# Side-chain swaps in a nanobody against a Xylariomycetidae ABM domain protein

The target is an ABM domain-containing protein from Xylariomycetidae.

Target sequence: MSGNLALTAVITLKAGKEKRFFELFQNCADYTTKNEPFVLIYELSQAGPEQGGKLTDVVVREVYENQAGFEKHMASGPVKAMIEAMGKEDLVESSRIVWQQPPKIGFSSRL

Starting nanobody, numbered sequentially along the chain: QVQLVESGGGLAKPGGSLRLSCVATGTIGRVIARGWYRQAPGKDRELVAEIFRAGDITYADSVKGRFTISRDDAKNAVYLQMSDLKSEDTAVYYCNILALRERGGRIILHLYWGQGTRVTVSS

Predicted structure:
């Protein structure tokens, strides 16, 4: 993972747009799984209601081998379709993206 | 405001050549990719060629060896040299630019499309 390009995004979806956003993200994830081995992590989770979260809040985590891999993914067909839909259909209320250095503290998984 | 202006389309005979040009006006931000898509009647829009910021190029299999994409960063332009044209190349060709802009610490992706230029290949 050292030297990889990593981001975490917190996205607040507009109410009633969750299913459409998930459909678009699923298409990206399916494409990435099949075609983009340089995408190392690509996942979306909803906030947990038992922990006080709202179901319109989602967290996306993405890790790429390098900048070029990230740019190729961004230019892929499913991602371009998602960009168009997000603009035309007003899917997102707000978002914040944090570009990450390699982890400094703790561990990733005991699995 | 960003506008993409395409030119160079028209009528060609099989085996002929055309050169498409696309010039972007306005402030684009950081360009990630420039490319050409095409749409034939009754078909979905498909990627023809794309050139990435780092210089990598992707071509559709149907045009490899016949089409060449290039760019001029100083003129904010992207070109498609089409050679050995076939009737199957008949379509409206669209310029496409994917750009990244930063505002207040946020990264925003912008996807721009031209209005299209028609290419017709017929005897």
């Amino acid at each position: 993972m050292s030297g990889n390009l990593a981001l975490t995004a917190v996205i607040t979806l507009k109410a009633g747009k969750e299913k459409r956003f998930f459909e678009l993200f699923q298409n990206c994830a399916d494409y990435t799984t099949k075609n983009e081995p340089f995408v190392l992590i690509y996942e979306l989770s909803q906030a947990g209601p038992e922990q006080g979260g709202k179901l319109t809040d989602v967290v996306v985590r993405e890790v790429y081998e390098n900048q070029a891999g990230f740019e190729k993914h961004m230019a892929s067909g499913p991602v371009k379709a998602m960009i168009e839909a997000m603009g035309k259909e007003d899917l997102v209320e707000s978002s914040r993206i944090v570009w990450q250095q390699p982890p400094k503290i703790g561990f990733s998984s005991r699995l | 405001q960003v506008q993409l202006v395409e030119s160079g389309g028209g009528l060609a005979k099989p085996g002929g050549s055309l050169r498409l040009s696309c010039v972007a006006t306005g402030t684009i931000g950081r360009v990630i990719a420039r490319g050409w898509y095409r749409q034939a009647p009754g078909k979905d829009r498909e990627l023809v060629a794309e050139i990435f910021r780092a210089g990598d190029i992707t071509y559709a299999d149907s045009v490899k060896g016949r089409f060449t994409i290039s760019r001029d960063d100083a003129k904010n332009a992207v070109y498609l040299q089409m050679s050995d044209l076939k009737s199957e190349d008949t379509a409206v060709y669209y310029c496409n630019i994917l750009a990244l802009r930063e505002r207040g610490g946020r990264i925003i992706l912008h996807l721009y499309w031209g209005q299209g230029t028609r290419v017709t290949v017929s005897s």

All structures and binding effects described here were computed, not measured.

## Step 1: I107E

The first swap put glutamate in place of the binder's Ile107, a CDR3 residue that lay against the target's Trp99. The variant was predicted to bind more weakly than the starting design. Glu107 found no stable partner, so a hydrophobic contact had probably been given up for nothing in return. The starting design remained the incumbent.

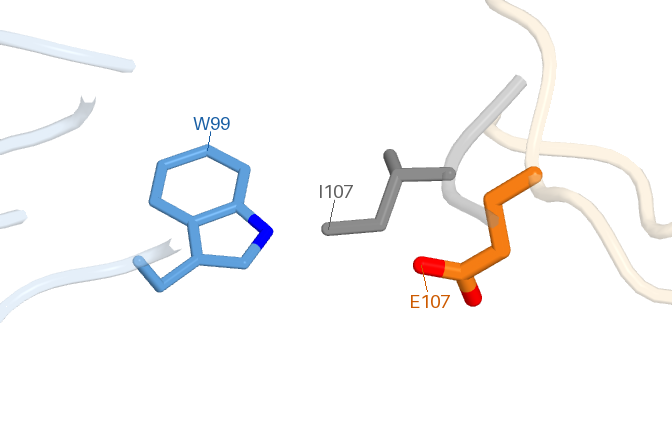
I107E beside target Trp99, with the old side chain in gray, the new one in orange and the target in blue. The close-ups each come from a single predicted structure, whose polar contacts are dashed; the text goes by what most predictions agree on, which may be fewer bonds.

## Step 2: L111I

Leu111, in CDR3, rested on the target's helical residues Lys80 and Ile83. Changing it to isoleucine was predicted to weaken binding greatly. The binder could no longer be placed reliably on the target, leaving no contacts to interpret. Isoleucine branches closer to the backbone than leucine, which may have spoiled the fit. The swap was dropped.

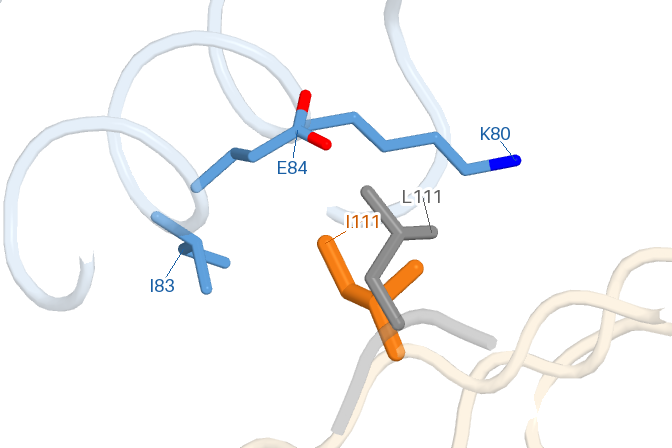
L111I with target Lys80, Ile83 and Glu84.

## Step 3: I107E and L109F

This step paired I107E with a second CDR3 swap, L109F. Ile107 had touched the target's Trp99, and Leu109 its Met74 and Ile83. Together they were predicted to boost binding, and the variant became the incumbent.

Phe109 kept both of leucine's partners and reached the target's Phe70 and Ile97, spanning a hydrophobic patch between helices and strand. Glu107 now hydrogen-bonded to Trp99. The backbone of binder Ala54 gained a hydrogen bond to target Glu71, while binder Arg45 and Arg53 lost their salt bridges to target Glu84 and Glu71. Since I107E alone had been unfavorable, fuller packing by the ring was the likelier source of the gain, though L109F was never tested separately.

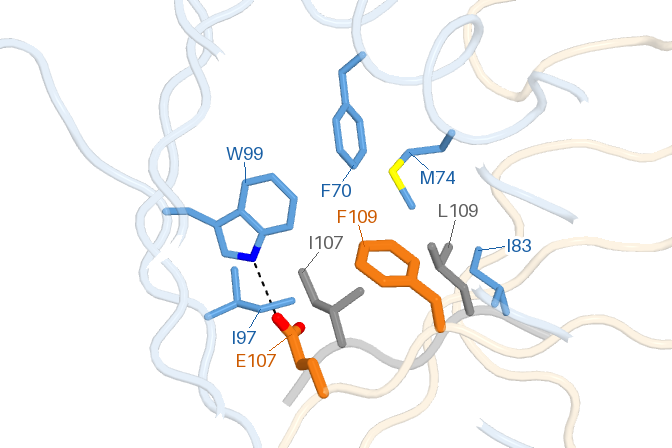
L109F and I107E with target Phe70, Met74, Ile83, Ile97 and Trp99.

## Step 4: R53L and L100I

Arg53, in CDR2, hydrogen-bonded to the target's Glu71 through its backbone, and Leu100, in CDR3, leaned on the target's Trp99. Swapping them for leucine and isoleucine was predicted to leave binding about the same. Leu53 kept the hydrogen bond, which needs no particular side chain, and Ile100 only grazed Trp99. Neither original side chain seemed critical, and the incumbent stayed.

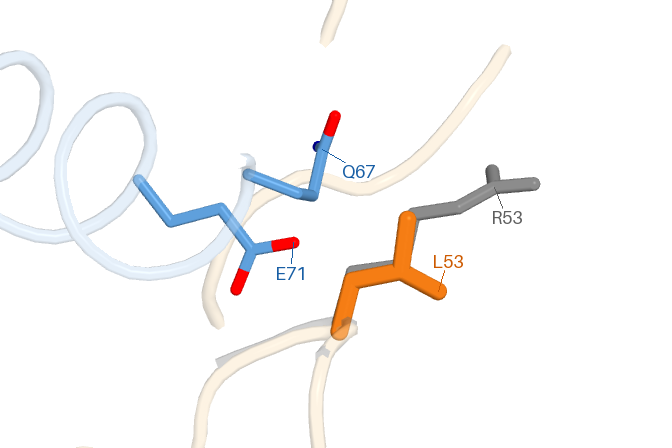
R53L with target Gln67 and Glu71.

## Step 5: I108M

Ile108, in CDR3, had no lasting contact with the target. With methionine there, the nanobody was predicted to bind more tightly, and this design took over as the incumbent.

Met108 reached the target's Met86 and Val92, plausibly because a long, flexible side chain could get to nonpolar surface that isoleucine could not. Its neighbors engaged too: binder Gly105 formed a backbone-to-backbone hydrogen bond with target Ser95, and binder Arg106 made a salt bridge to target Asp90, despite coming near the positive Lys14. These gains apparently outweighed the lost contacts of binder Phe52 with target Lys72 and binder Asn96 with target Lys80.

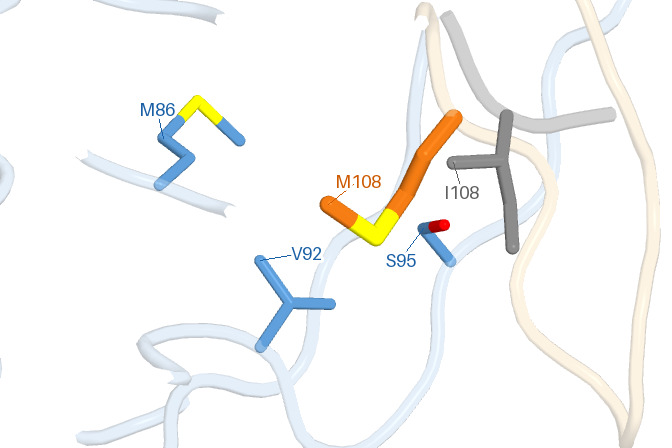
I108M with target Met86, Val92 and Ser95.

## Step 6: R106W

Tryptophan replaced CDR3's Arg106. Besides pairing with the target's Asp90 near Lys14, the arginine had hydrogen-bonded to the Val92 backbone and lain along Val92, Glu93 and Ser94. The swap was predicted to diminish binding sharply and was rejected.

Trp106 touched only Glu93 and Ser94. Binder Gly105 and Glu107 lost hydrogen bonds to the target's strands, and Met108 left target Met86. Some contacts returned on the helices, but a bulky neutral ring apparently could not anchor the loop as arginine had.

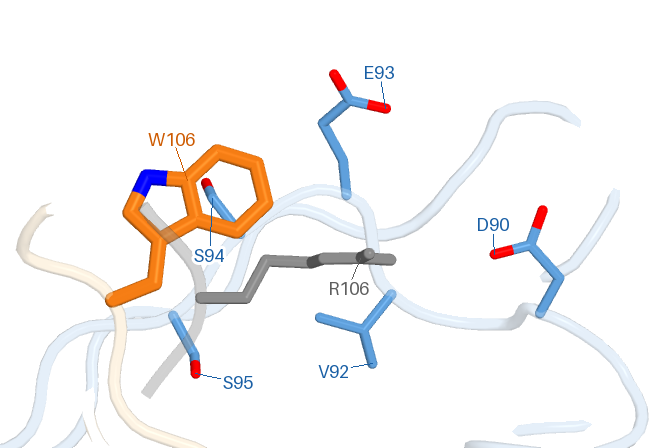
R106W with target Asp90, Val92, Glu93, Ser94 and Ser95.

## Step 7: I32P

Ile32, in CDR1, sat against the target's Glu71. Proline there was predicted to make little difference to binding. It preserved that contact, and small gains elsewhere, including binder Ala54 meeting target Ala68, came with binder Phe109 losing target Ile97. The position seemed tolerant, and the incumbent was unchanged.

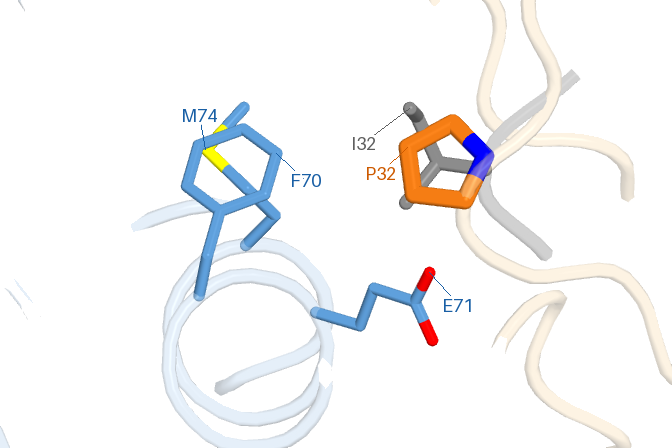
I32P with target Phe70, Glu71 and Met74.

## Step 8: L98A

CDR3's Leu98, which contacted the target's Met74, was trimmed to alanine. This variant was predicted to bind far more weakly and was discarded. No dependable binding arrangement emerged. Removing most of the side chain may have left a gap over the methionine or deprived the loop of support.

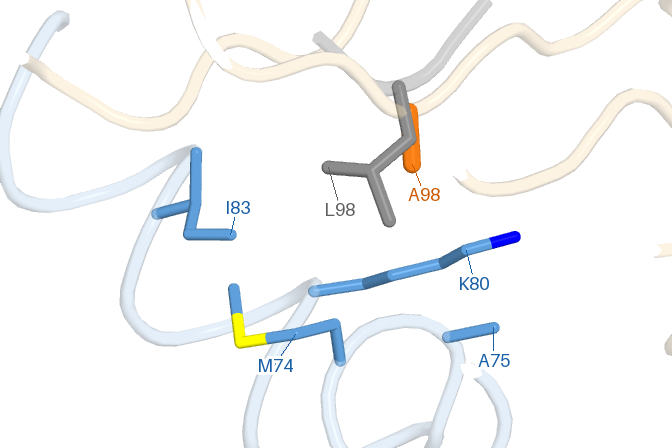
L98A with target Met74, Ala75, Lys80 and Ile83.

## Step 9: R106P

This swap put proline in place of binder Arg106, the partner of the target's Asp90 and the stretch from Val92 to Ser94. It was predicted to weaken binding, so arginine stayed.

Pro106 merely brushed the target's Val92, Glu93 and Ser95, and binder Gly105 again lost its bond to Ser95. Like tryptophan, proline could not supply the salt bridge, which was probably their shared problem. The contacts did not explain why proline cost less.

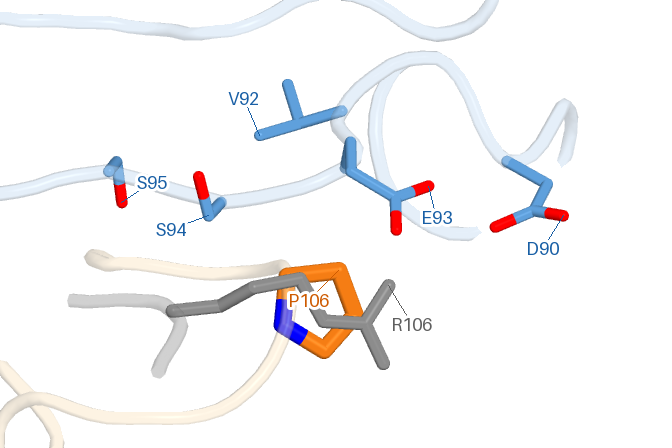
R106P with target Asp90, Val92, Glu93, Ser94 and Ser95.

## Step 10: A54V

Ala54, in CDR2, engaged the target only through a backbone hydrogen bond to Glu71. Valine was predicted to strengthen binding and was carried forward in a new incumbent.

Val54 kept the bond and settled against the target's Gln67, Ala68 and Glu71. Binder Phe52 regained target Lys72, and the backbone of binder Arg53 bonded to Glu71 again. A modestly larger nonpolar side chain probably filled spare room and steadied CDR2 on the helix.

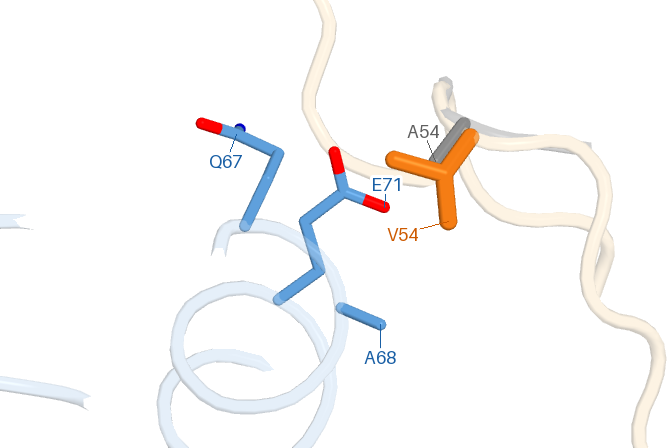
A54V with target Gln67, Ala68 and Glu71.

## Step 11: F52L and F109N

Both swaps removed an aromatic ring. Phe52, in CDR2, covered the target's Glu71, Lys72 and Ala75, while Phe109, in CDR3, covered its Phe70, Met74, Ile83 and Ile97. The pair was predicted to diminish binding greatly and was not kept.

Leu52 lost Ala75, and Asn109 retained only Met74 and Ile83. Binder Leu100 and Gly105 also let go of target Trp99 and Ser95. Salt bridges from binder Arg53 and Asp56 to target Glu71 and Lys72 did not compensate. A small polar amide was likely a poor match for the hydrophobic patch, although the two swaps' effects could not be separated.

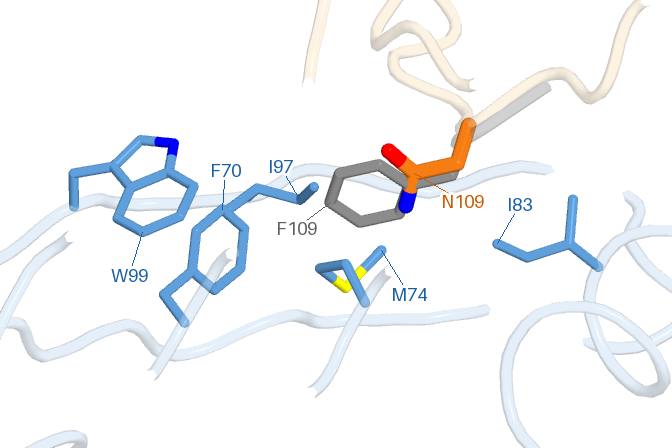
F109N with target Phe70, Met74, Ile83, Ile97 and Trp99.

## Step 12: R53K and L100F

Binder Arg53, with its backbone bond to target Glu71, became lysine, and binder Leu100, next to target Trp99, became phenylalanine. Predicted binding was essentially unchanged, and the incumbent stood. Lys53 kept the backbone bond. Phe100 touched both Trp99 and Ile97 on the target, but binder Glu107 stopped resting on Ile97, so one contact may simply have replaced another.

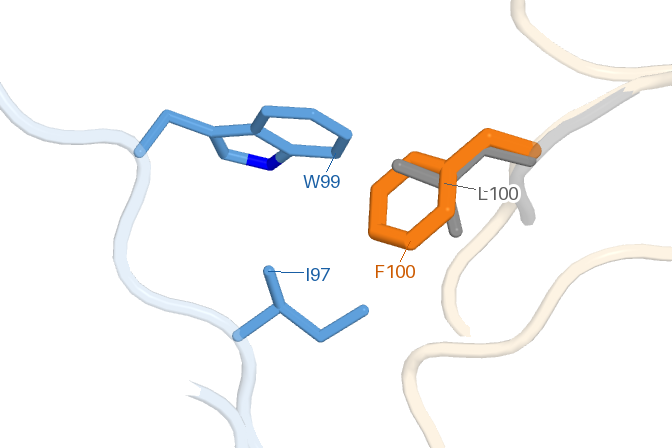
L100F with target Ile97 and Trp99.

## Step 13: G105P

Gly105, in CDR3, shared a main-chain hydrogen bond with the target's Ser95. The proline variant was predicted to bind about as tightly as the incumbent and was not adopted.

The bond survived, suggesting that the loop could accommodate a rigid residue here. Binder Arg30 picked up target Trp99, while binder Glu107 and Phe109 eased off target Ile97, and framework Trp113 lost its hydrogen bond to target Glu84.

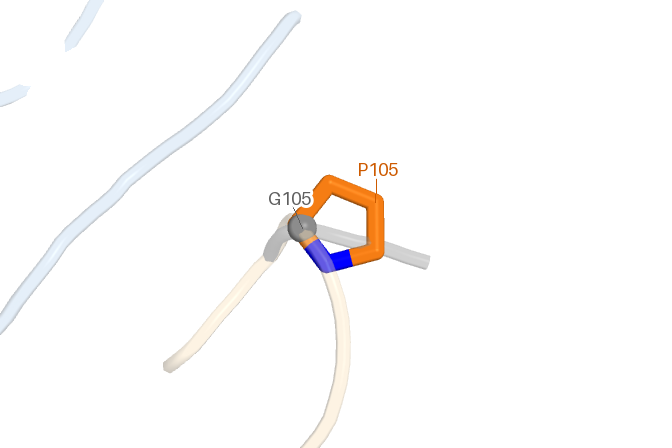
G105P, with no target residue near enough to be drawn.

## Step 14: E107D and L111F

Two CDR3 residues changed here. Glu107 hydrogen-bonded to the target's Ser95 and the Ile97 backbone while lying against Arg96 and Ile97. Leu111 touched the target's Lys80, Ile83 and Glu84. With aspartate and phenylalanine in their places, the design was predicted to bind more weakly and was set aside.

Both new residues kept the same partners. Binder Trp113 lost its bond to target Glu84, but binder Arg106 gained a backbone bond to target Ser95 and moved away from Lys14. The contacts offered no clear explanation.

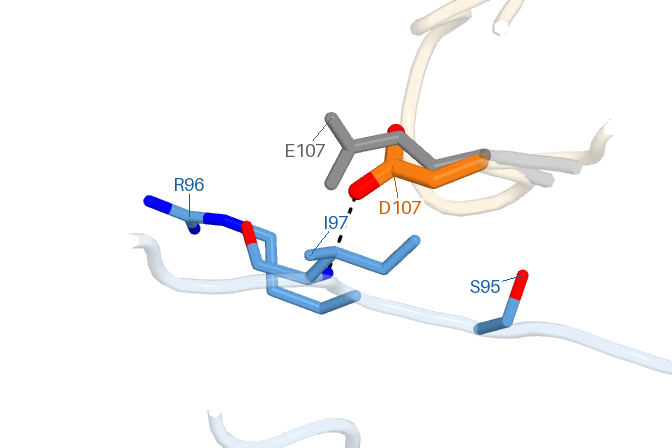
E107D with target Ser95, Arg96 and Ile97.

## Step 15: L98F and R106N

In CDR3, Leu98 lay on the target's Met74 and Ala75, and Arg106 held its Asp90 and Val92 through Ser94. Swapping them for phenylalanine and asparagine was predicted to weaken binding severely, leaving the incumbent in place.

Phe98 exchanged Ala75 for target Ile83. Asn106 touched Ser94 and bonded to the target's Ser95 backbone, but made no salt bridge. Binder Gly105 and Met108 lost target Ser95 and Met86. This resembled the earlier arginine replacements, though Phe98 may also have contributed.

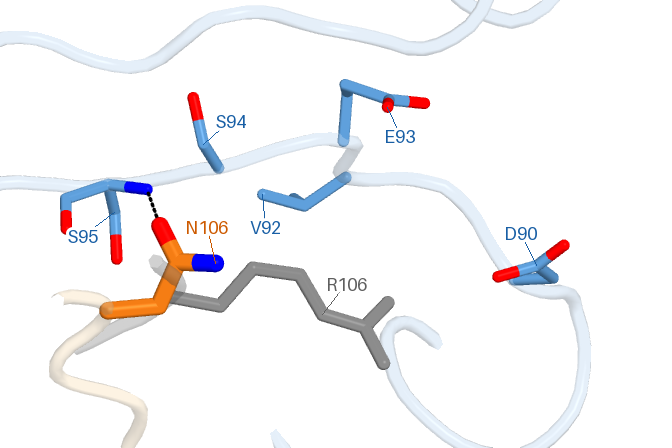
R106N with target Asp90, Val92, Glu93, Ser94 and Ser95.

## Step 16: F109Y

This swap added a hydroxyl to binder Phe109, amid the target's Phe70, Met74, Ile83 and Ile97. It was predicted to diminish binding, and phenylalanine was retained. Tyr109 kept those neighbors, but binder Leu100 lost target Trp99. The hydroxyl made no hydrogen bond with the target, so it probably brought only crowding or the cost of burying a polar group.

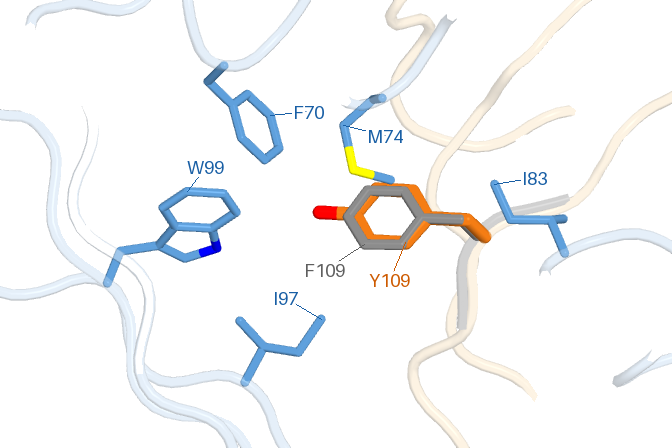
F109Y with target Phe70, Met74, Ile83, Ile97 and Trp99.

## Step 17: F52I

Isoleucine replaced CDR2's Phe52, which rested on the target's Glu71, Lys72 and Ala75. The variant was predicted to bind more weakly than the incumbent and was dropped.

Ile52 picked up target Ala68 but, like leucine earlier, missed Ala75. The salt bridges from binder Arg53 and Asp56 reappeared, while binder Gly105 and Arg106 lost their links to target Ser95 and Asp90. The flat ring may have helped seat the nanobody so that CDR2 and CDR3 could engage together.

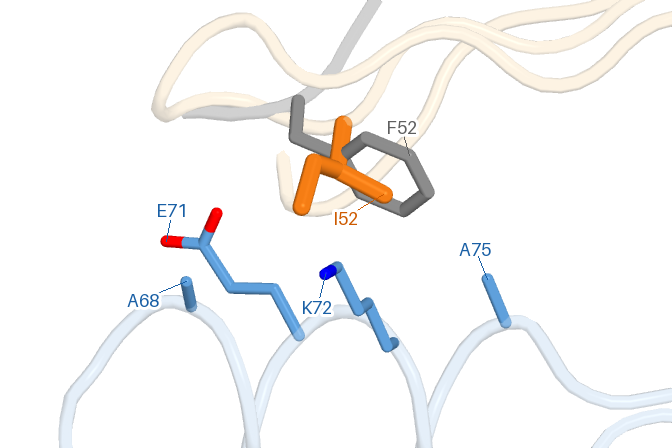
F52I with target Ala68, Glu71, Lys72 and Ala75.

## The resulting design and what the target favors

The best design came from step 10 and carried A54V, I107E, I108M and L109F. It had a confidently modelled interface and was predicted to bind far more tightly than the starting nanobody.

Final sequence: QVQLVESGGGLAKPGGSLRLSCVATGTIGRVIARGWYRQAPGKDRELVAEIFRVGDITYADSVKGRFTISRDDAKNAVYLQMSDLKSEDTAVYYCNILALRERGGREMFHLYWGQGTRVTVSS

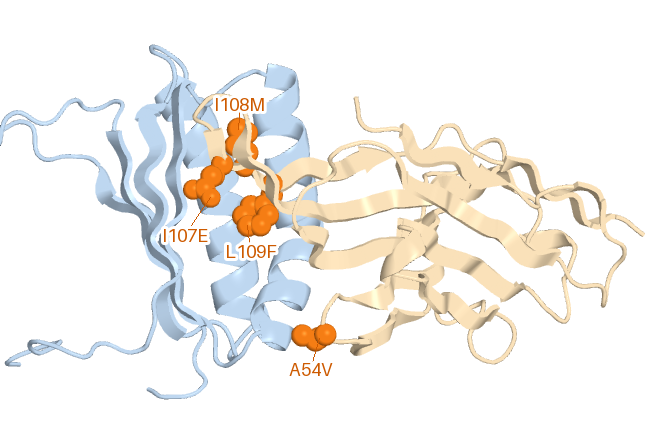
The whole final complex, with the target in pale blue, the binder in pale orange and the side chains that differ from the start as orange spheres.

The predictions favor a hydrophobic CDR3 core. On the binder, that means phenylalanine at 109 against the target's Phe70, Met74, Ile83 and Ile97, leucines at 98 and 111 against the helices, and methionine at 108 reaching Met86 and Val92. Beside this core they favor arginine at 106 for the target's Asp90, with binder residues 105 and 107 hydrogen-bonding along the strand around Ser95. Glutamate at 107 was supported only alongside Phe109.

In CDR2, the predictions favor an aromatic ring at 52 reaching the target's Ala75 and a compact nonpolar residue at 54 near Gln67 and Ala68. Framework Tyr37 and CDR2 Glu50 gave the target's Lys80 polar partners, though neither was varied. Binder positions 32, 53, 100 and 105 tolerated the swaps tried.

The modelled results argue against shrinking Leu98, putting isoleucine at 111, adding polar groups at 109, or giving up Arg106 or Phe52. Extra salt bridges to the target's Glu71 and Lys72 did not make up for lost packing and a loosened CDR3.